# Fitting a minibinder to a Streptomyces SsgA family regulator

A surface that mixes greasy side chains with acidic loops poses a double problem: a binder must cover the nonpolar parts without stranding charged groups away from water. Such was the site on this target, an SsgA family sporulation and cell division regulator from Streptomyces. All structures and outcomes described here were computational predictions, not experimental measurements.

Target sequence: MPITVEQPTGARLLTADEQEVAVPATLRYTSADPQAVHFVFPPWISLDGEEVTWTFARTLLEEGLAAPAVLGNVQVRPYGTARTVVELRAEEGVAAITFPTSALTRFLLSSLRVSG

Starting 93-residue binder: SKKEEALKRLENGEFSDETQKLLLEFFPSPMFKKMLEEAKKNPEFREDVRQILVIYFRNGGGGKSSRSKSSSSNSAAAILFLILLQKFFSLNQ

Predicted starting complex, target first:
Amino acid sequence: MPITVEQPTGARLLTADEQEVAVPATLRYTSADPQAVHFVFPPWISLDGEEVTWTFARTLLEEGLAAPAVLGNVQVRPYGTARTVVELRAEEGVAAITFPTSALTRFLLSSLRVSG
Amino acid sequence: SKKEEALKRLENGEFSDETQKLLLEFFPSPMFKKMLEEAKKNPEFREDVRQILVIYFRNGGGGKSSRSKSSSSNSAAAILFLILLQKFFSLNQ
């Protein structure tokens, strides 16, 4: 039976003028999909009014805590001394959401305990 | 169809109240409604909204019966809307 870890986390959407908007997010990991992490965002962040799930490699998140790491259109990198930014790139621009690095670290440790 | 009509209006640069009512049928989100209200007051933001929606509809977005994947939302449409949100929140400081 798969085990799921969910961790509520206070994310921040970066605005174009370097302001931050609080976005309540949930970090999710399941032993059924052990190589991926899932970041779940509330419905107001999408045009169609549904919850939004960002899915990307766990190793990308792990590497991005220490130094910029890129896979496909996703980049994870340190943002200041206490936060980590996840960026999604398109031709029209970049969407960026930051998370406390300590929260991401706790989440990864919790995911390691249930992996396998 | 209403989706094709919305796209034609947007491609022609049209963003009247009639077009906005049509768009709200596709996207009844309260956040999007607030964005349309800001677009009435801000021509630069209105153009941003128009351009992003053209791209969204051309890539098969919109409509309540459209197919959607449940596994990932890293799609171009999701990214485009986040870019629009970033601009919107900058205007409402």
């Amino acid at each position: 039976m798969p085990i799921t870890v969910e961790q509520p986390t206070g994310a921040r959407l970066l605005t174009a003028d370097e302001q931050e908007v609080a976005v309540p997010a949930t970090l999710r990991y399941t032993s059924a999909d052990p190589q991926a992490v899932h970041f779940v965002f509330p419905p107001w962040i999408s045009l169609d009014g549904e919850e939004v799930t960002w899915t990307f490699a766990r190793t990308l998140l792990e590497e991005g805590l220490a130094a910029p790491a890129v896979l496909g259109n996703v980049q994870v990198r340190p943002y200041g001394t206490a936060r980590t930014v996840v960026e999604l790139r398109a031709e029209e621009g970049v969407a960026a959401i930051t998370f406390p690095t300590s929260a991401l670290t706790r989440f990864l440790l919790s995911s390691l305990r249930v992996s396998g | 169809s209403k989706k094709e009509e919305a796209l034609k209006r947007l491609e022609n640069g049209e963003f009247s109240d009639e077009t906005q009512k049509l768009l709200l049928e596709f996207f009844p989100s309260p956040m999007f409604k607030k964005m349309l209200e800001e677009a009435k007051k801000n021509p630069e933001f209105r153009e941003d909204v128009r351009q992003i929606l053209v791209i969204y509809f051309r890539n098969g977005g919109g409509g309540k019966s459209s197919r959607s994947k449940s596994s990932s939302s890293n799609s171009a449409a999701a990214i485009l809307f986040l870019i629009l949100l970033q601009k919107f929140f900058s205007l409402n400081q």

The binder's fifth helix lay across the target's strands and its short helix at Pro43 to Ile45, with other helices and loops reaching around target Leu47 and Glu92. Each variant was made from, and compared with, the working design, meaning the best so far.

## S29E, Y56F and N74Q

Binder Ser29 grazed target Ser46 and Leu47, Tyr56 rested on Leu47, and Asn74 hydrogen-bonded to the backbone of target Thr55. The variant ranked lower and had no dependable binding pose. The longer glutamine may have misplaced that hydrogen bond, although any of the three substitutions could have been responsible.

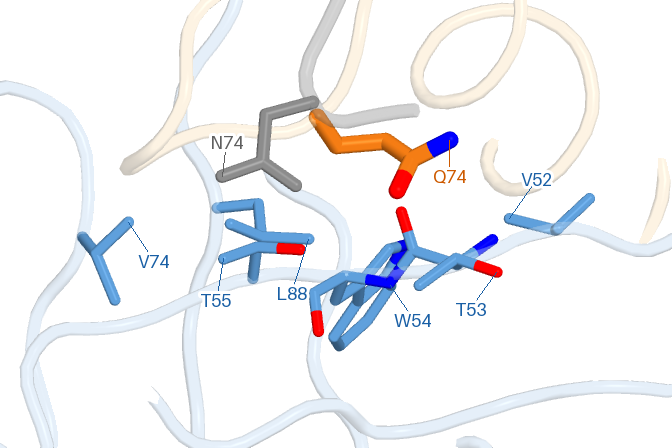
N74Q near target Thr53, Trp54 and Thr55, with the old side chain gray, the new one orange and target residues blue. The close-ups each come from a single predicted structure, whose polar contacts are dashed; some don't hold up in repeat predictions, and the text doesn't count them.

## F27M, I83M and F89S

Binder Phe27 contacted target Leu47, Ile83 met Glu92 and Gly93, and Phe89 covered Leu13, Thr15, Val21 and Trp44. Together the substitutions were predicted to be very harmful. The complex could not be modelled reliably, perhaps because two aromatic rings were removed at once.

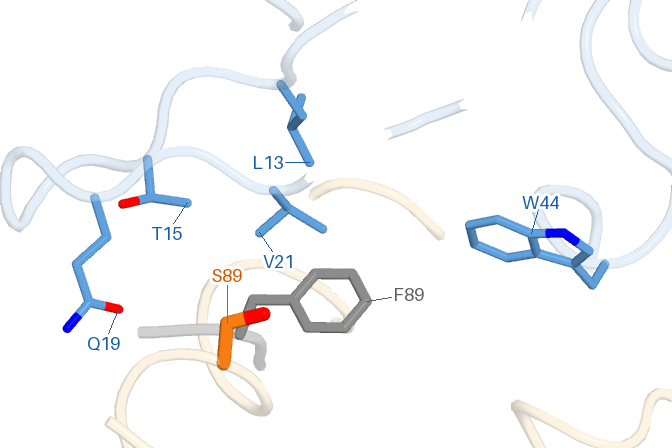
F89S with target Leu13, Thr15, Val21 and Trp44.

## L80F, I83N and F89Y

Binder Leu80 and Ile83 both lay against target Glu92, while Phe89 sat on the patch around Val21. The calculation strongly disfavored this combination and left its placement uncertain. Extra bulk at 80 or polar groups at 83 and 89 might have disturbed the packing.

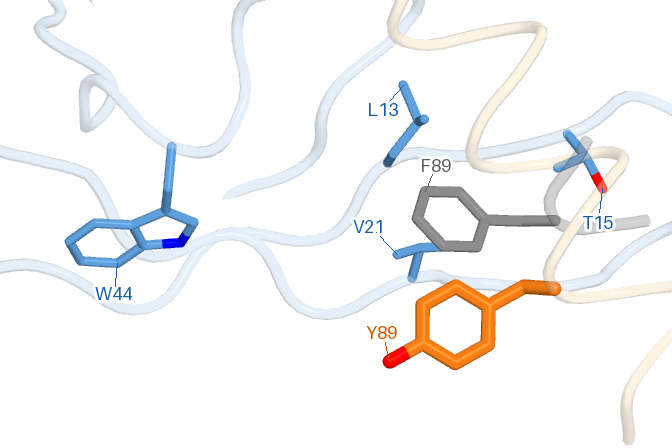
F89Y beside target Leu13, Thr15, Val21 and Trp44.

## N74G, I79N and L80V

Binder Asn74 bonded to the target's Thr55 backbone, Ile79 touched Leu88 and Ala90, and Leu80 touched Glu92. The set was predicted to be deleterious, and no convincing pose emerged. Glycine cannot make a side-chain hydrogen bond and asparagine poorly matches a leucine surface, but neither effect was isolated.

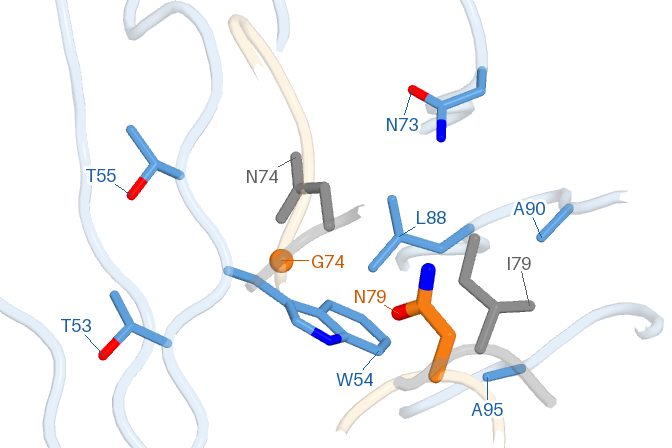
I79N and N74G near target Thr55, Leu88 and Ala90.

## M31I, S73L and S90Y

Binder Met31 leaned on target Trp44, Ser73 paired backbone to backbone with Thr53, and Ser90 hydrogen-bonded to Asp17 and the Ala16 backbone. This variant ranked lower, without a trustworthy pose. Tyrosine may have been too large to reproduce serine's close polar contacts.

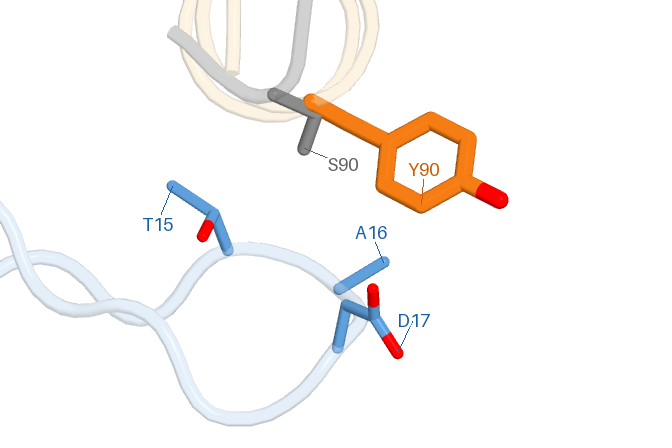
S90Y alongside target Thr15, Ala16 and Asp17.

## M31R, I55L and L80I

Binder Met31 touched target Trp44, and Ile55 and Leu80 both met Glu92. The substitutions were predicted to be highly deleterious. With the pose unresolved, contacts could not show whether the new charge or the altered branching was at fault.

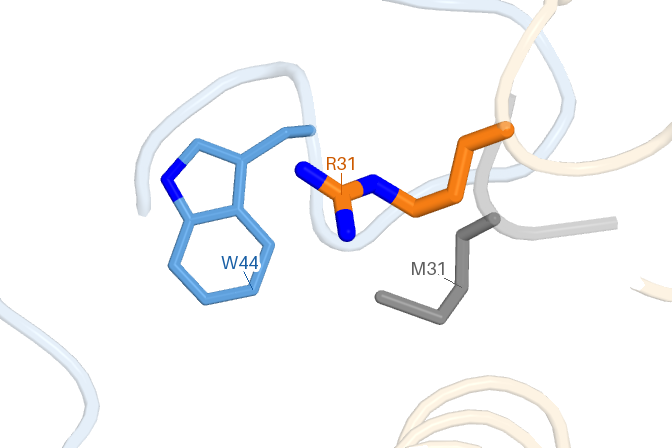
M31R next to target Trp44.

## S29E, I52K and F81M

Binder Ser29 only brushed target Ser46 and Leu47, Ile52 had no lasting target contact, and Phe81 lay over Ile45, Ser46 and Leu47. The variant ranked far higher and became the working design, carrying all three substitutions forward.

Binder Glu29 now lay against target Trp44, Lys52 reached Glu92, and Met81 kept the phenylalanine's partners. Binder Ile55 gained packing and Asn59 a hydrogen bond with target Glu91, and Tyr56 formed a backbone hydrogen bond with Glu92. Binder Met31, Tyr56 and Ile79 let go of target Trp44, Leu47 and Ala90, respectively.

Lysine plausibly complemented the acidic loop, and flexible methionine may have settled more easily than a ring. The credit belonged to the group, however, and S29E had already appeared in a combination that ranked lower.

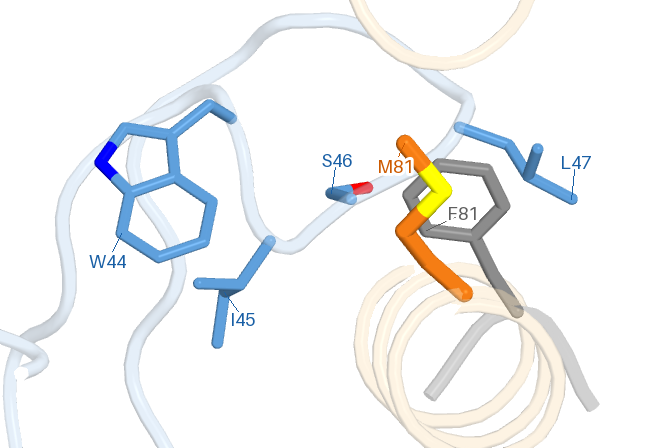
F81M against target Trp44, Ile45, Ser46 and Leu47.

## F32L

Binder Phe32 rested against target Leu47. This single substitution was predicted to be very harmful, leaving no reliable pose. Since leucine is also hydrophobic, the ring's size or shape probably mattered, either for covering Leu47 or for supporting the binder's fold.

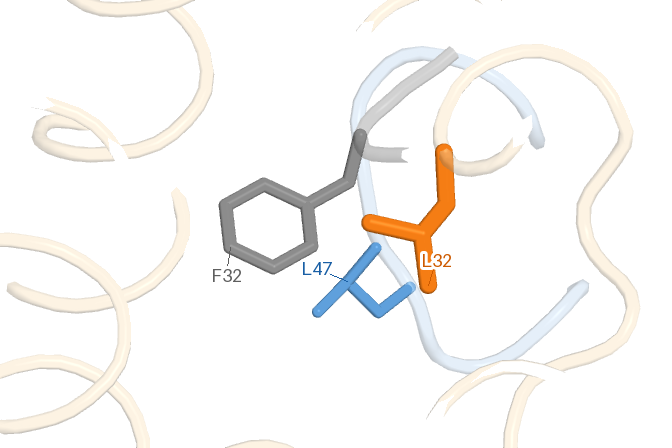
F32L beside target Leu47.

## E29A

Binder Glu29 lay along target Trp44. Alanine was disfavored by the calculation. It touched target Leu47 instead, and binder Ala78 lost its contact with target Ser46. Glutamate's longer side chain apparently supplied useful reach, though this did not establish a need for its charge.

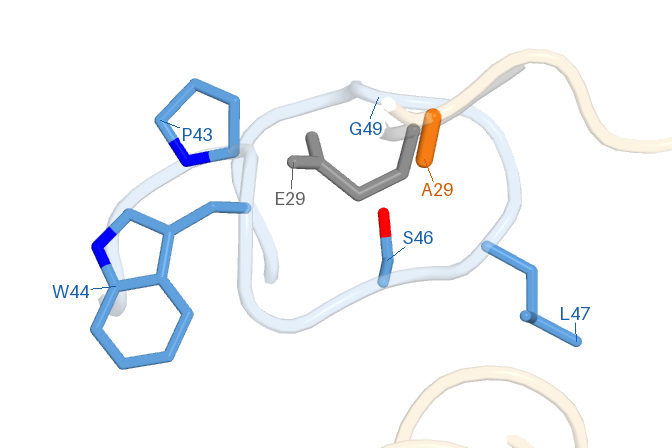
E29A among target Pro43, Trp44, Ser46 and Leu47.

## S71K, I79V and Q93N

Binder Ser71 had no stable partner, Ile79 contacted target Leu88, and Gln93 skimmed Asp17. The variant ranked lower. Lys71 hardly reached target Glu51 and Thr53, Val79 met Leu88 and Ala90, and Asn93 met Gln19. Binder Phe27 and Glu29 added contacts, but Ile55, Tyr56 and Asn59 lost interactions with target Glu91 and Glu92, which may have outweighed the gains.

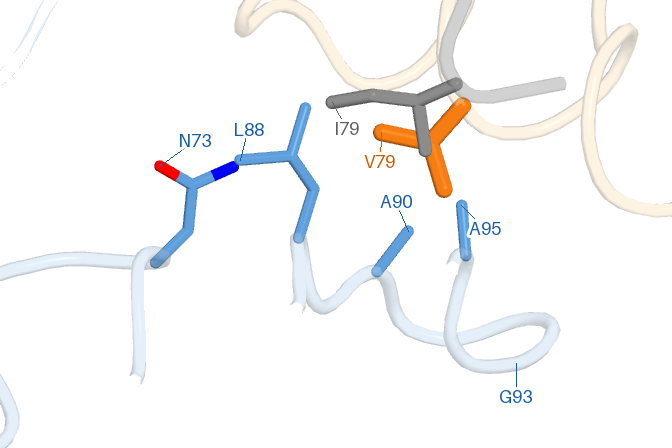
I79V near target Leu88, Ala90 and Ala95.

## A78G

Binder Ala78, in the fifth helix, fitted against target Ser46 and Val52. Removing its methyl group was predicted to be strongly deleterious. Glycine made only glancing contact with target Ile45, Ser46, Val52 and Trp54, although binder Asn74 regained its bond to the Thr55 backbone. The substitution probably left a gap and loosened the helix.

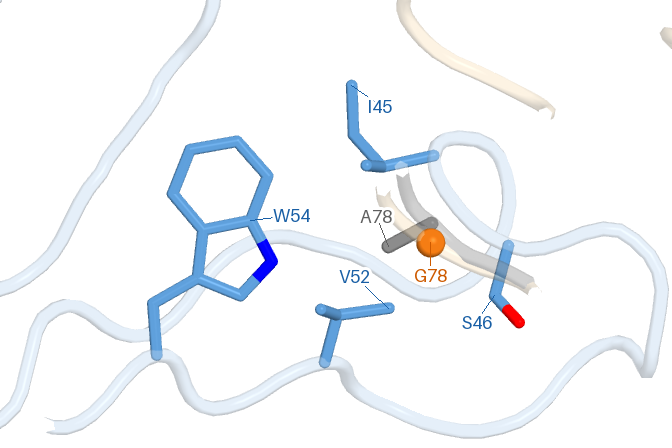
A78G with target Ile45, Ser46, Val52 and Trp54.

## F89L

In the working design, binder Phe89 covered target Leu13 and Val21. Leucine was predicted to be harmful. It touched target Thr15 and Val21, and binder Phe27 and Glu29 gained contacts, but Lys52, Ile55 and Tyr56 lost interactions with the target's Glu91–Glu92 loop. The ring may have helped set the binder's overall orientation.

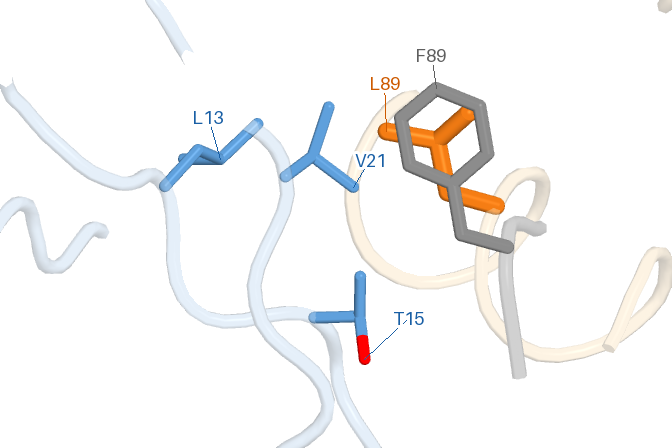
F89L facing target Leu13, Thr15 and Val21.

## L82V

Binder Leu82 sat among target Leu13, Ile45, Trp54, Ala95 and Ile97. Valine was predicted to be beneficial and was kept in the working design. It retained all those partners except Trp54, while target Leu13 traded contact with binder Phe89 for contact with Leu85. A smaller side chain may have let the helix seat more comfortably, though the contacts alone did not explain the gain.

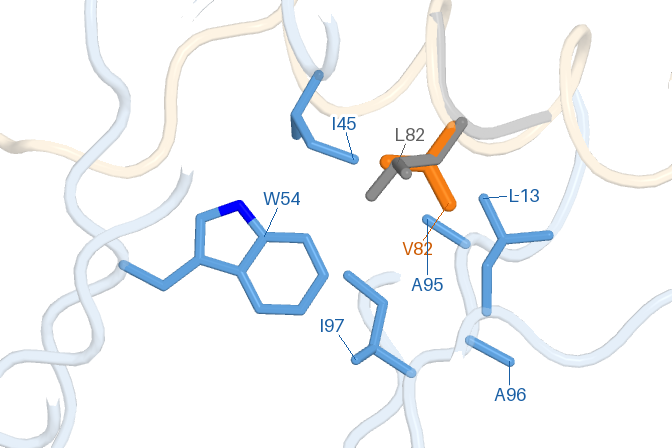
L82V surrounded by target Leu13, Ile45, Trp54, Ala95 and Ile97.

## F27Y, P28V and F32L

Binder Phe27 and Phe32 both contacted target Leu47, and Pro28 met Asp48. The calculation strongly disfavored the variant and gave no credible pose. F32L had been very damaging alone and could have accounted for this, so little was learned about the other two substitutions.

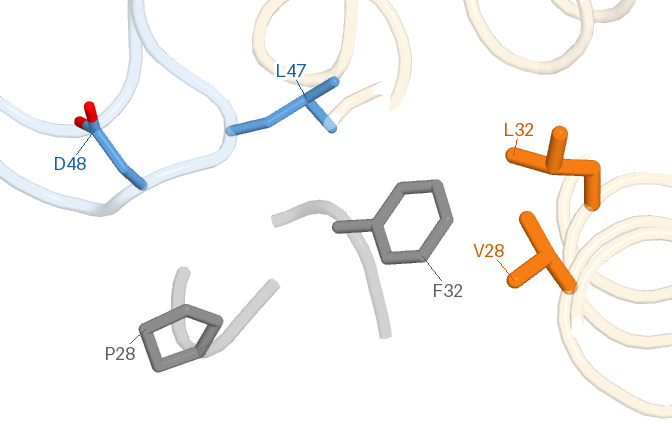
P28V and F32L near target Leu47 and Asp48, with the variant overlaid on the earlier design's pose.

## I55E, A78P and L85F

Binder Ile55 lay against target Glu91 and Glu92, Ala78 against Ser46 and Val52, and Leu85 against Leu13 and Trp44. This variant ranked far lower, and its pose shifted. Glu55 approached the two target glutamates, binder Asn59 lost its bond to Glu91, and Pro78 held no consistent contact. Phe85 spread over target Leu13, Val21, Trp44, Ile45 and Leu47, but charge repulsion and a proline-distorted helix may have cost more than that gained.

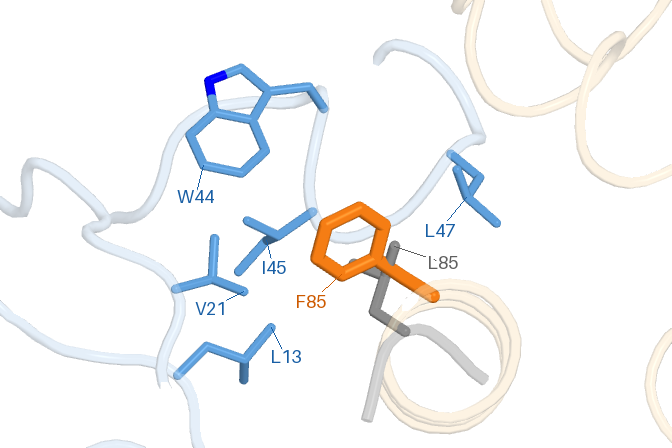
L85F among target Leu13, Val21, Trp44, Ile45 and Leu47.

## F27R, E29D and F89L

Binder Phe27 touched target Leu47, Glu29 touched Trp44 and Leu47, and Phe89 touched Val21. The combination was predicted to be very harmful, with no well-defined pose. F89L had already been disfavored alone, and shortening residue 29 or putting a charge beside target Leu47 may have added to the cost.

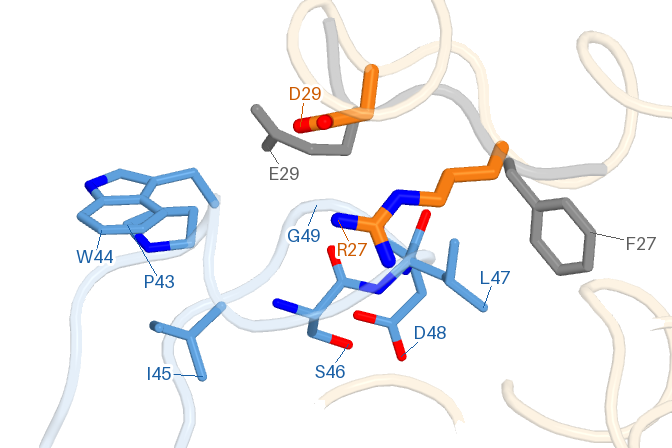
F27R and E29D near target Trp44, Leu47 and Asp48, superimposed on the earlier design's pose.

## N92Q

Binder Asn92, in the C-terminal loop, had no persistent target contact. Glutamine was predicted to be neutral and was not carried forward. It also stayed clear of the target, as might be expected of a similar amide outside the interface.

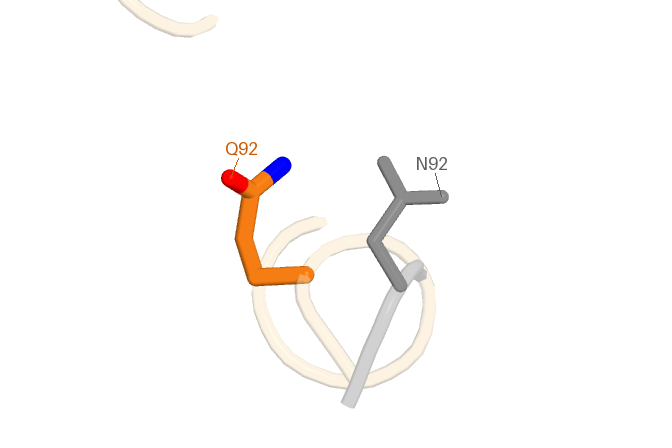
N92Q, with no target residue close enough to draw.

## What the target wanted from a binder

The best design combined S29E, I52K, F81M and L82V. It ranked far higher than the start, and its interface was predicted with confidence.

Final sequence: SKKEEALKRLENGEFSDETQKLLLEFFPEPMFKKMLEEAKKNPEFREDVRQKLVIYFRNGGGGKSSRSKSSSSNSAAAILMVILLQKFFSLNQ

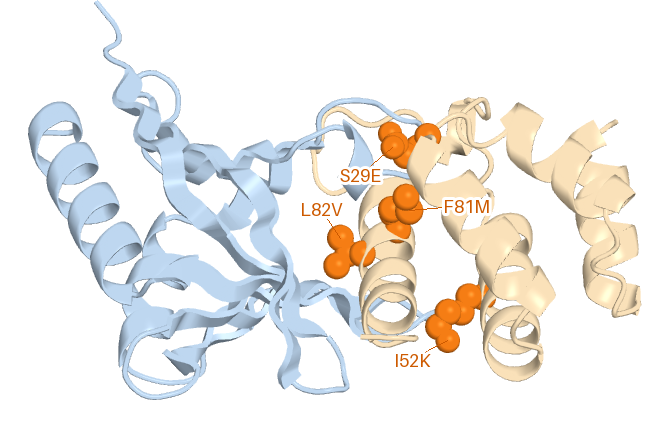
The whole final complex, with the target pale blue, the binder pale orange and side chains that differ from the start as orange spheres.

The predictions favored a closely fitted nonpolar face on the fifth helix. Single substitutions supported alanine over glycine at binder position 78, valine over leucine at 82, and phenylalanine over leucine at 89. Binder Ile79, Met81, Ile83 and Leu85 completed this face, though none was tested alone. Around target Trp44 and Leu47, the calculation preferred an aromatic ring at binder position 32 and the reach of glutamate over alanine at 29, with Phe27 also covering Leu47.

At the edges, the favored arrangement placed binder Lys52, Ile55, Tyr56 and Asn59 against target Glu91 and Glu92. Binder Asn74 and Gln86 added hydrogen bonds to the target's backbone, the former at Thr55 and the latter at Val94 and Ala96.

The predictions argued against replacing the rings at binder positions 32 and 89 with leucine or removing the methyl at 78. Less directly, from combined substitutions, they also discouraged polar residues on the nonpolar face, proline in the fifth helix, and negative charge facing the target's glutamate pair.